Engineer: The target is a four helix bundle protein from a Flavobacteriales bacterium.

Target sequence: MELVRLIYIFASELPSDEKFNVISQLKRASVSIPLNIAEGVGRNTDKEFRHFLHIARGSLSEVNTILDLCVLLKFCKDNRIEILNGQEQKCAALINGLIKSIDRKHPS

Starting minibinder: DDDDDDDDDDDNKLVIAILKNLLLAALPIKSALQIIFKDDDDDEEIKELDKEIDELSDELSEDIEELSQ

Analyst: Every structure and outcome here is a computed prediction, not a laboratory measurement.

Engineer: One mutant has threonine in place of Val15 and glutamine in place of Ser31, both in the binder's first helix. Val15 rests on the target's Arg80 and Leu84, while Ser31 grazes its Val41. How does recognition change?

Analyst: Predicted recognition worsens sharply. Thr15 keeps Leu84 but loses Arg80, and Gln31 still only grazes Val41. A hydroxyl may suit that greasy spot poorly, though either mutation could be responsible. The starting design stays the parent until a mutant outperforms it.

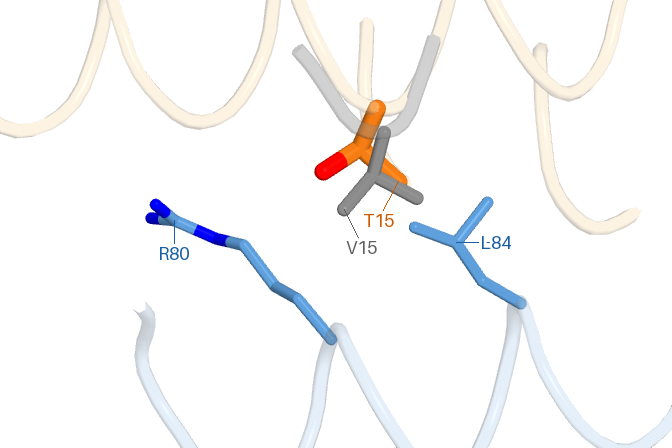
Threonine in place of Val15 near the target's Arg80 and Leu84, with the old side chain gray, the new one orange and target residues blue. These views use one predicted model apiece and draw its polar contacts as dashes; some don't hold up in repeat predictions, and the text doesn't count them.

Engineer: What does valine in place of Ile29, which meets the target's Ile37 and Leu98, do to binding strength?

Analyst: Computed strength falls steeply. Valine touches the same partners, but perhaps fills the space between them less well.

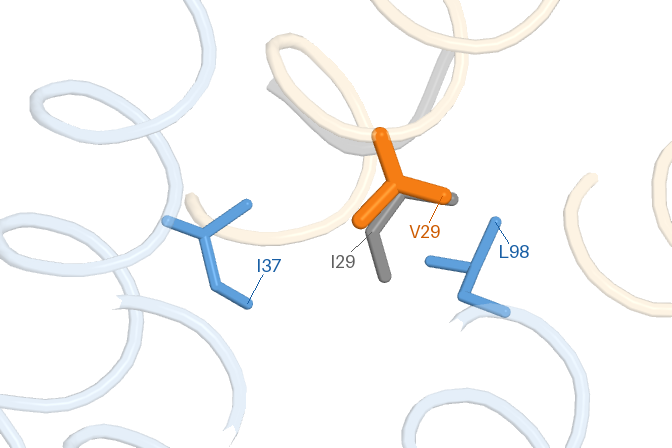
Valine in place of Ile29, with the target's Ile37 and Leu98.

Engineer: Leu60, in the second helix, lies against the target's Gln87. Does proline in its place tighten or loosen binding?

Analyst: The prediction is much looser, with no reliable bound arrangement. Proline lacks a backbone amide hydrogen and probably disrupts the helix.

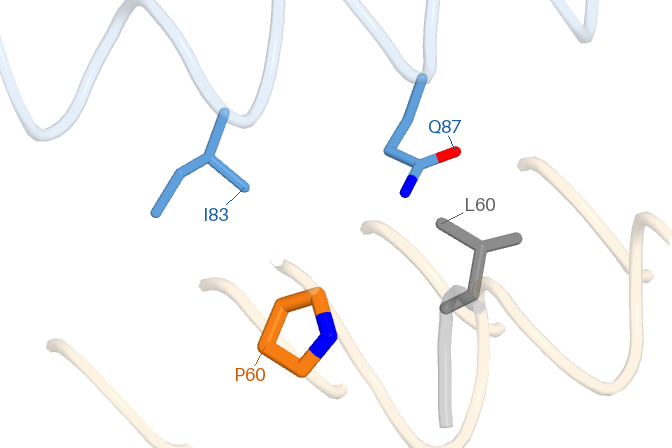
Proline in place of Leu60, overlaid on the parent's pose, near the target's Ile83 and Gln87.

Engineer: How does arginine in place of Leu19 affect recognition? The leucine contacts the target's Ile83, Leu84 and Gln87.

Analyst: Modelled recognition is far poorer, and the binder's placement becomes uncertain. Burying a charge against this largely nonpolar patch is probably costly.

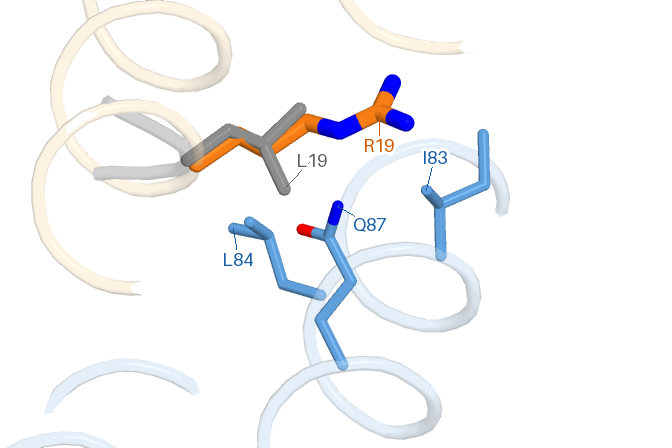
Arginine in place of Leu19, with the target's Ile83, Leu84 and Gln87.

Engineer: Leu56 sits on the target's Lys90, Cys91 and Leu94. What is the impact of valine in its place?

Analyst: Predicted strength is essentially unaffected. Valine gives up Cys91 but retains the others, which apparently suffices. The parent keeps leucine.

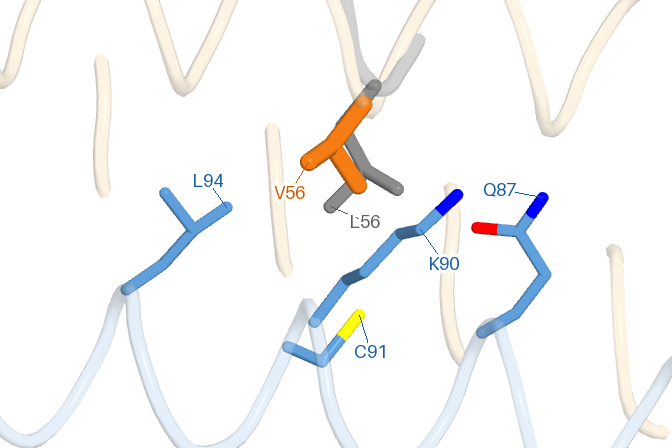
Valine in place of Leu56, with the target's Lys90, Cys91 and Leu94.

Engineer: Take glycine in place of Ala17, which has no stable target contact, with glutamate in place of Asp43, a loop residue salt-bridged to the target's Arg104. Tighter or looser?

Analyst: Much looser, in the model. Neither new residue holds a target contact, so that bridge is gone, and the binder's Leu56 slips off the target's Leu94. Glycine may also weaken the first helix, but the effects cannot be separated.

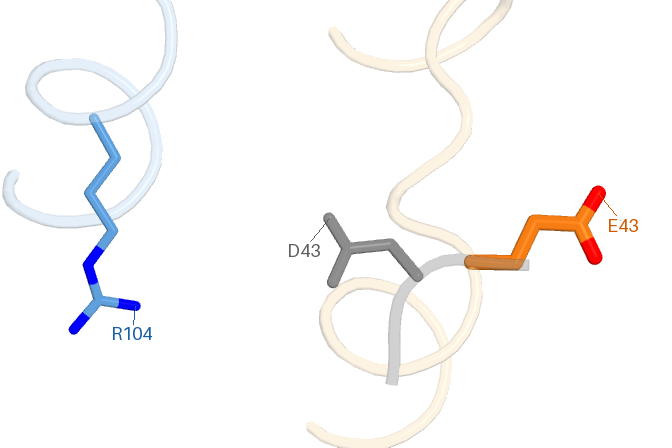
Glutamate in place of Asp43, near the target's Arg104.

Engineer: Leu14 nestles against the target's Ile23, Leu26 and Lys27. What does glutamate in its place do to recognition?

Analyst: Recognition is predicted to suffer badly, leaving no dependable pose. Despite the nearby lysine, this site seems to need a nonpolar side chain.

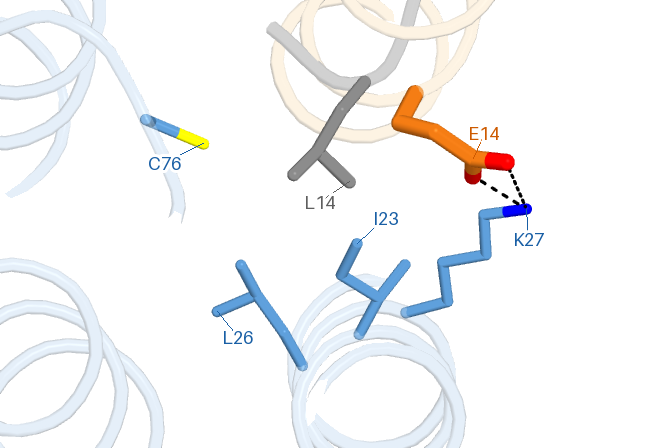
Glutamate in place of Leu14, with the target's Ile23, Leu26 and Lys27.

Engineer: Does isoleucine in place of Leu33, which touches the target's Leu98, alter binding strength?

Analyst: Expected strength is about the same. Isoleucine makes no consistent target contact, suggesting that this one matters little. Leucine stays.

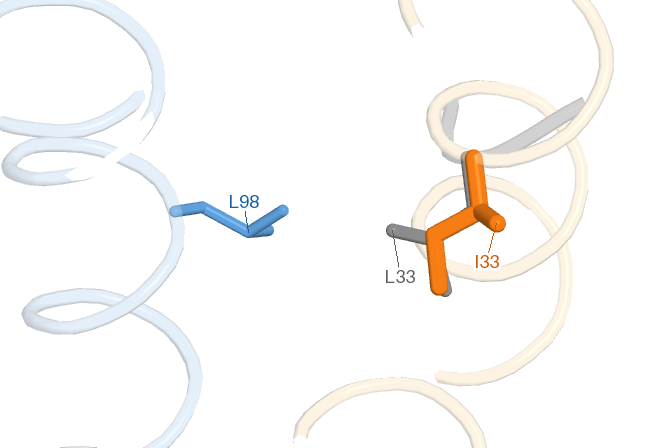
Isoleucine in place of Leu33, near the target's Leu98.

Engineer: Asn21 hydrogen-bonds to the target's Ser30 and packs against it and Val31. Is binding tighter or looser with histidine in its place?

Analyst: Far looser, by prediction. Histidine keeps the hydrogen bond and the packing, so the contacts don't explain the loss.

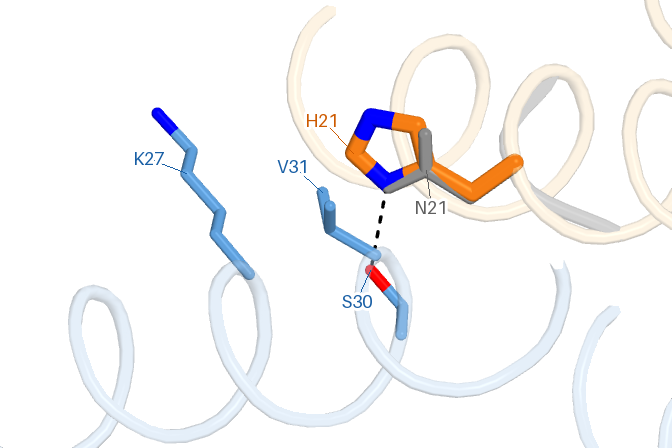
Histidine in place of Asn21, with the target's Ser30 and Val31.

Engineer: How does recognition respond to isoleucine in place of Ala32, which rests on the target's Phe49?

Analyst: Computed recognition worsens greatly, and no convincing complex emerges. There is probably too little room for a bulky, branched side chain.

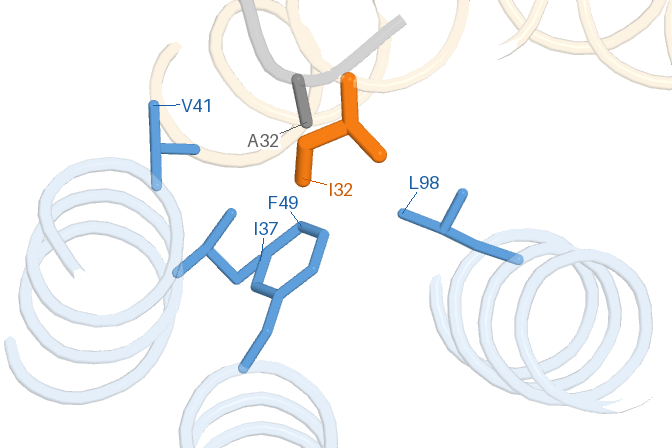
Isoleucine in place of Ala32, with the target's Ile37, Val41 and Phe49.

Engineer: Consider serine in place of Ala17 with leucine in place of Ile29. The alanine has no lasting target contact, and the isoleucine meets the target's Ile37 and Leu98. What happens to binding strength?

Analyst: Predicted strength increases, and this mutant becomes the parent. Ser17 also lacks a steady partner, while Leu29 meets the same residues as before. Leucine may fit them better or favor the helix, but neither mutation can be credited alone.

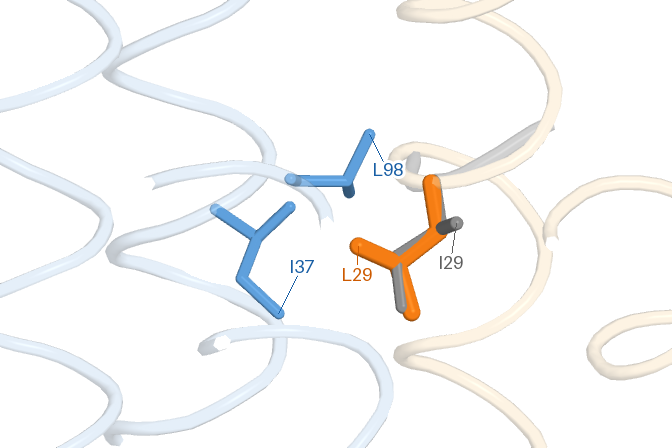
Leucine in place of Ile29, with the target's Ile37 and Leu98.

Engineer: With glycine in place of Ala32, the residue on the target's Phe49, is binding tightened or loosened?

Analyst: Tightened, the model suggests, so glycine joins the parent. It only brushes the target's Val41 and Phe49. The binder's Ile36 gains the target's Asp46, while its Leu29 and Phe37 lose the target's Leu98. Given the isoleucine result, less bulk here may let the helix settle more comfortably.

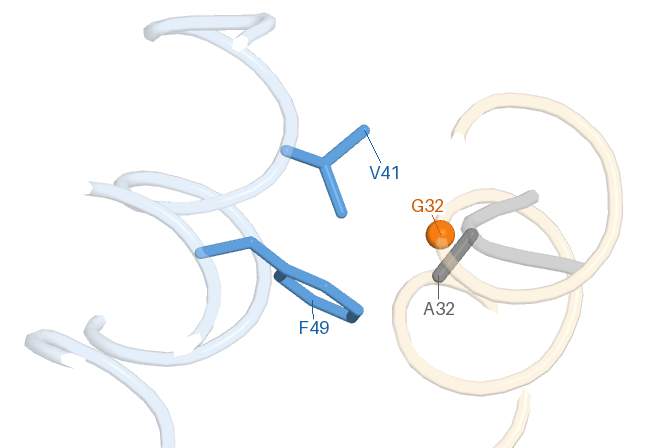
Glycine in place of Ala32, near the target's Val41 and Phe49.

Engineer: Glu45, in the second helix, forms a salt bridge with the target's Arg104. How does phenylalanine in its place alter recognition?

Analyst: Predicted recognition is much worse. The ring lies on the target's Gly97, Ser101 and Arg104, but that packing apparently cannot replace the charge pairing.

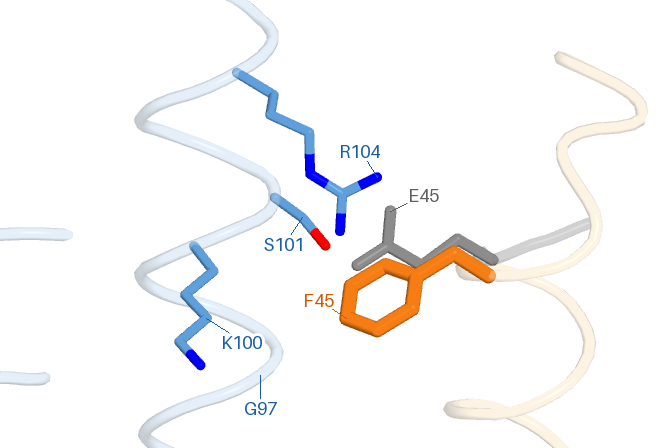
Phenylalanine in place of Glu45, with the target's Gly97, Ser101 and Arg104.

Engineer: What is the impact of proline in place of Asn21 with phenylalanine in place of Leu22? Asn21 engages the target's Ser30 and Val31, and Leu22 its Gln87 and Glu88.

Analyst: Modelled strength drops heavily, and the binding position is unresolved. Proline removes the hydrogen-bonding side chain and could kink the helix, though the larger ring might also crowd the interface.

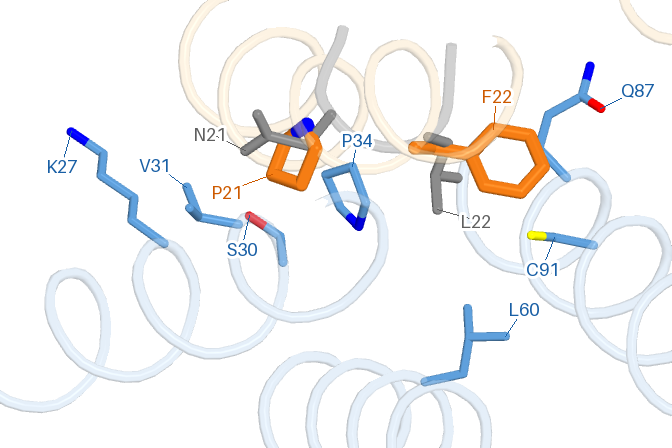
Proline in place of Asn21 and phenylalanine in place of Leu22, overlaid on the parent's pose, near the target's Ser30, Val31 and Gln87.

Engineer: Leu67, near the second helix's end, touches the target's Ile83. Does phenylalanine in its place tighten or loosen binding?

Analyst: It is expected to loosen it greatly. The binder shifts, bringing Phe67 onto the target's distant Ser101, and the binder's Val15 and Leu19 lose the target's Arg80 and Ile83, respectively. The ring may not fit the original arrangement.

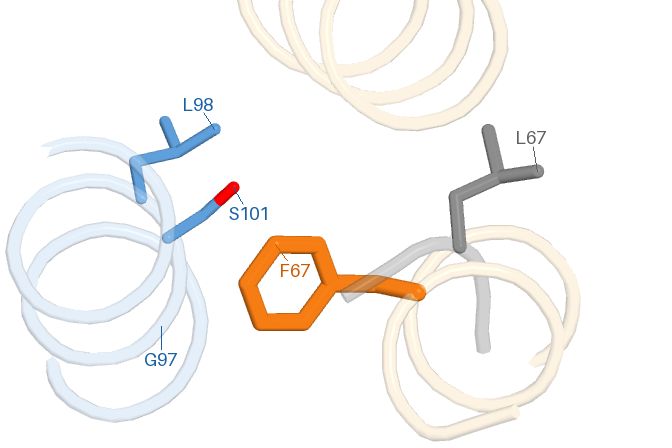
Phenylalanine in place of Leu67, with the parent overlaid on the new pose, near the target's Gly97, Leu98 and Ser101.

Engineer: Now pair proline in place of Asn21, the partner of the target's Ser30 and Val31, with valine in place of Ile36. Ile36 contacts the target's Asp46 and Phe49 and makes a backbone hydrogen bond to its Lys105. How does recognition fare?

Analyst: Far worse in the prediction, with no trustworthy pose. Both mutants with this proline fare similarly, making it the suspect, though it never appears alone.

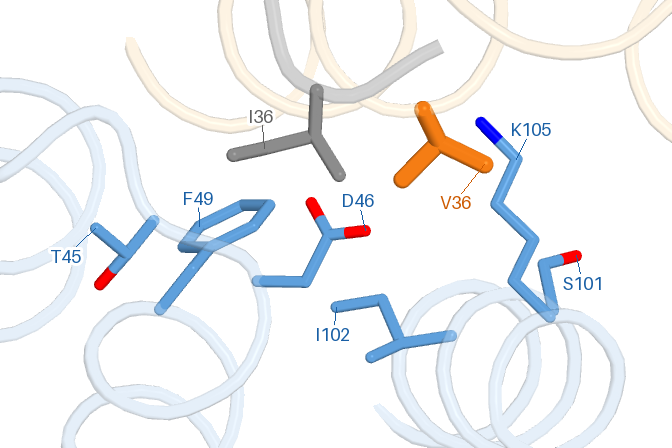
Valine in place of Ile36, with the target's Asp46, Phe49 and Lys105.

Engineer: Pro28, within the first helix, sits on the target's Ile37 and Ala38. How does leucine in its place affect binding strength?

Analyst: Computed strength rises, and the parent takes on Leu28. It keeps both partners and adds the target's Pro34. The binder's Asn21 also reaches Pro34, and its Leu29 regains the target's Leu98. Leucine plausibly covers this nonpolar surface better while making the helix more regular.

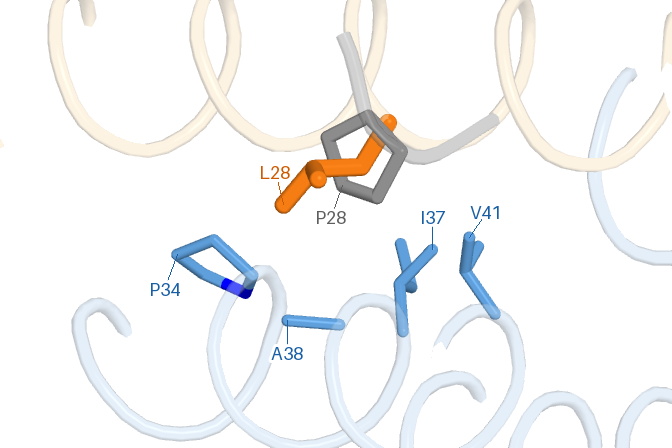
Leucine in place of Pro28, with the target's Pro34, Ile37 and Ala38.

Engineer: Ile36 now touches the target's Thr45, Asp46 and Phe49. With only valine in its place, is binding tighter or looser?

Analyst: Seemingly neither, going by the model, so isoleucine stays. Valine loses Thr45, keeps the others and makes a backbone hydrogen bond to the target's Lys105. This tolerance further implicates proline in the earlier pairing, although the parent differs.

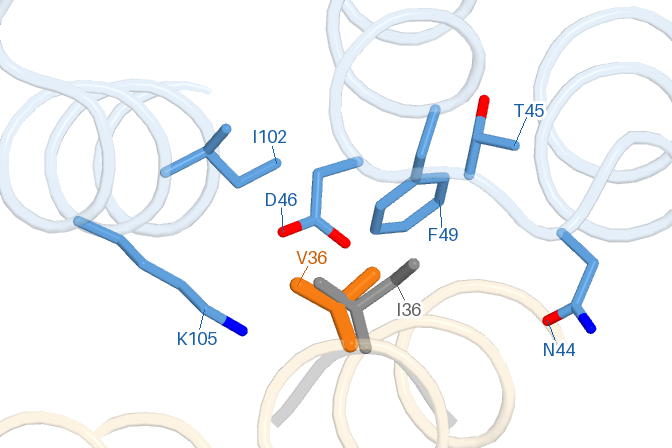
Valine in place of Ile36, with the target's Thr45, Asp46, Phe49 and Lys105.

Engineer: Leu49, in the second helix, lies over the target's Gly97 and Leu98. What does tryptophan in its place do to recognition?

Analyst: Predicted recognition worsens. Tryptophan adds the target's Leu94 and a hydrogen bond to its Ser101. However, the binder's Leu33 loses the target's Leu98, its Phe37 loses Ser101, and its Asp40 loses a salt bridge to Lys105. The large ring probably displaces its neighbors.

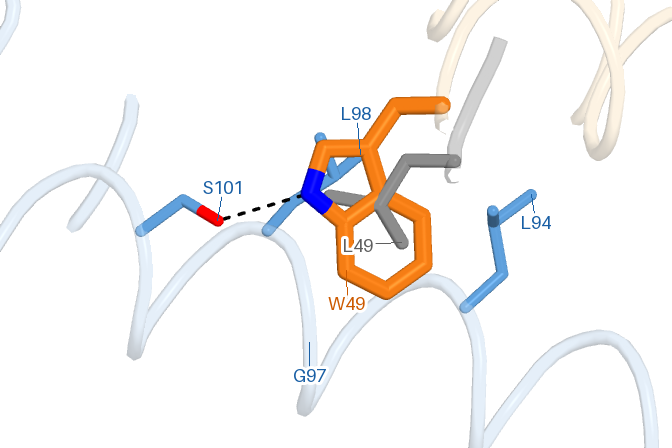
Tryptophan in place of Leu49, with the target's Leu94, Gly97, Leu98 and Ser101.

Engineer: Which design comes out best?

Analyst: The one carrying Ser17, Leu28, Leu29 and Gly32. It is predicted to bind far better than the start, with a confidently modelled interface.

Final sequence: DDDDDDDDDDDNKLVISILKNLLLAALLLKSGLQIIFKDDDDDEEIKELDKEIDELSDELSEDIEELSQ

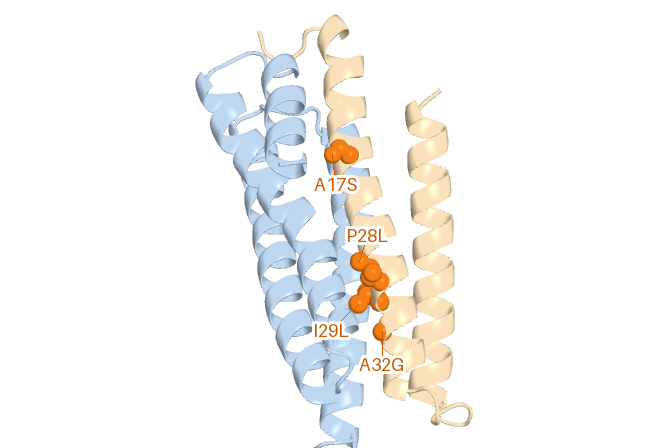
The final complex, with the target pale blue, the binder pale orange and side chains that differ from the start as orange spheres.

Engineer: What does this target want from a binder?

Analyst: The predictions favor a nonpolar face along the first helix. The binder's Leu14 covers the target's Ile23 and Leu26, its Val15 and Leu19 meet Leu84, and its Leu28 and Leu29 flank Ile37. Position 21 does best with asparagine, hydrogen-bonded to the target's Ser30, and position 32 with minimal bulk beside the target's Phe49.

In the second helix, leucine is preferred to tryptophan at 49, while 56 tolerates valine, as does 36 in the first. The binder's acidic Asp43 and Glu45 pair with the target's Arg104, and keeping them looks prudent.

The predictions argue against charges at 14 and 19, valine at 29, bulk at 32, aromatic rings at 21, 45 and 67, and proline inside either helix. Extra contacts seem to help only when the surrounding fit survives.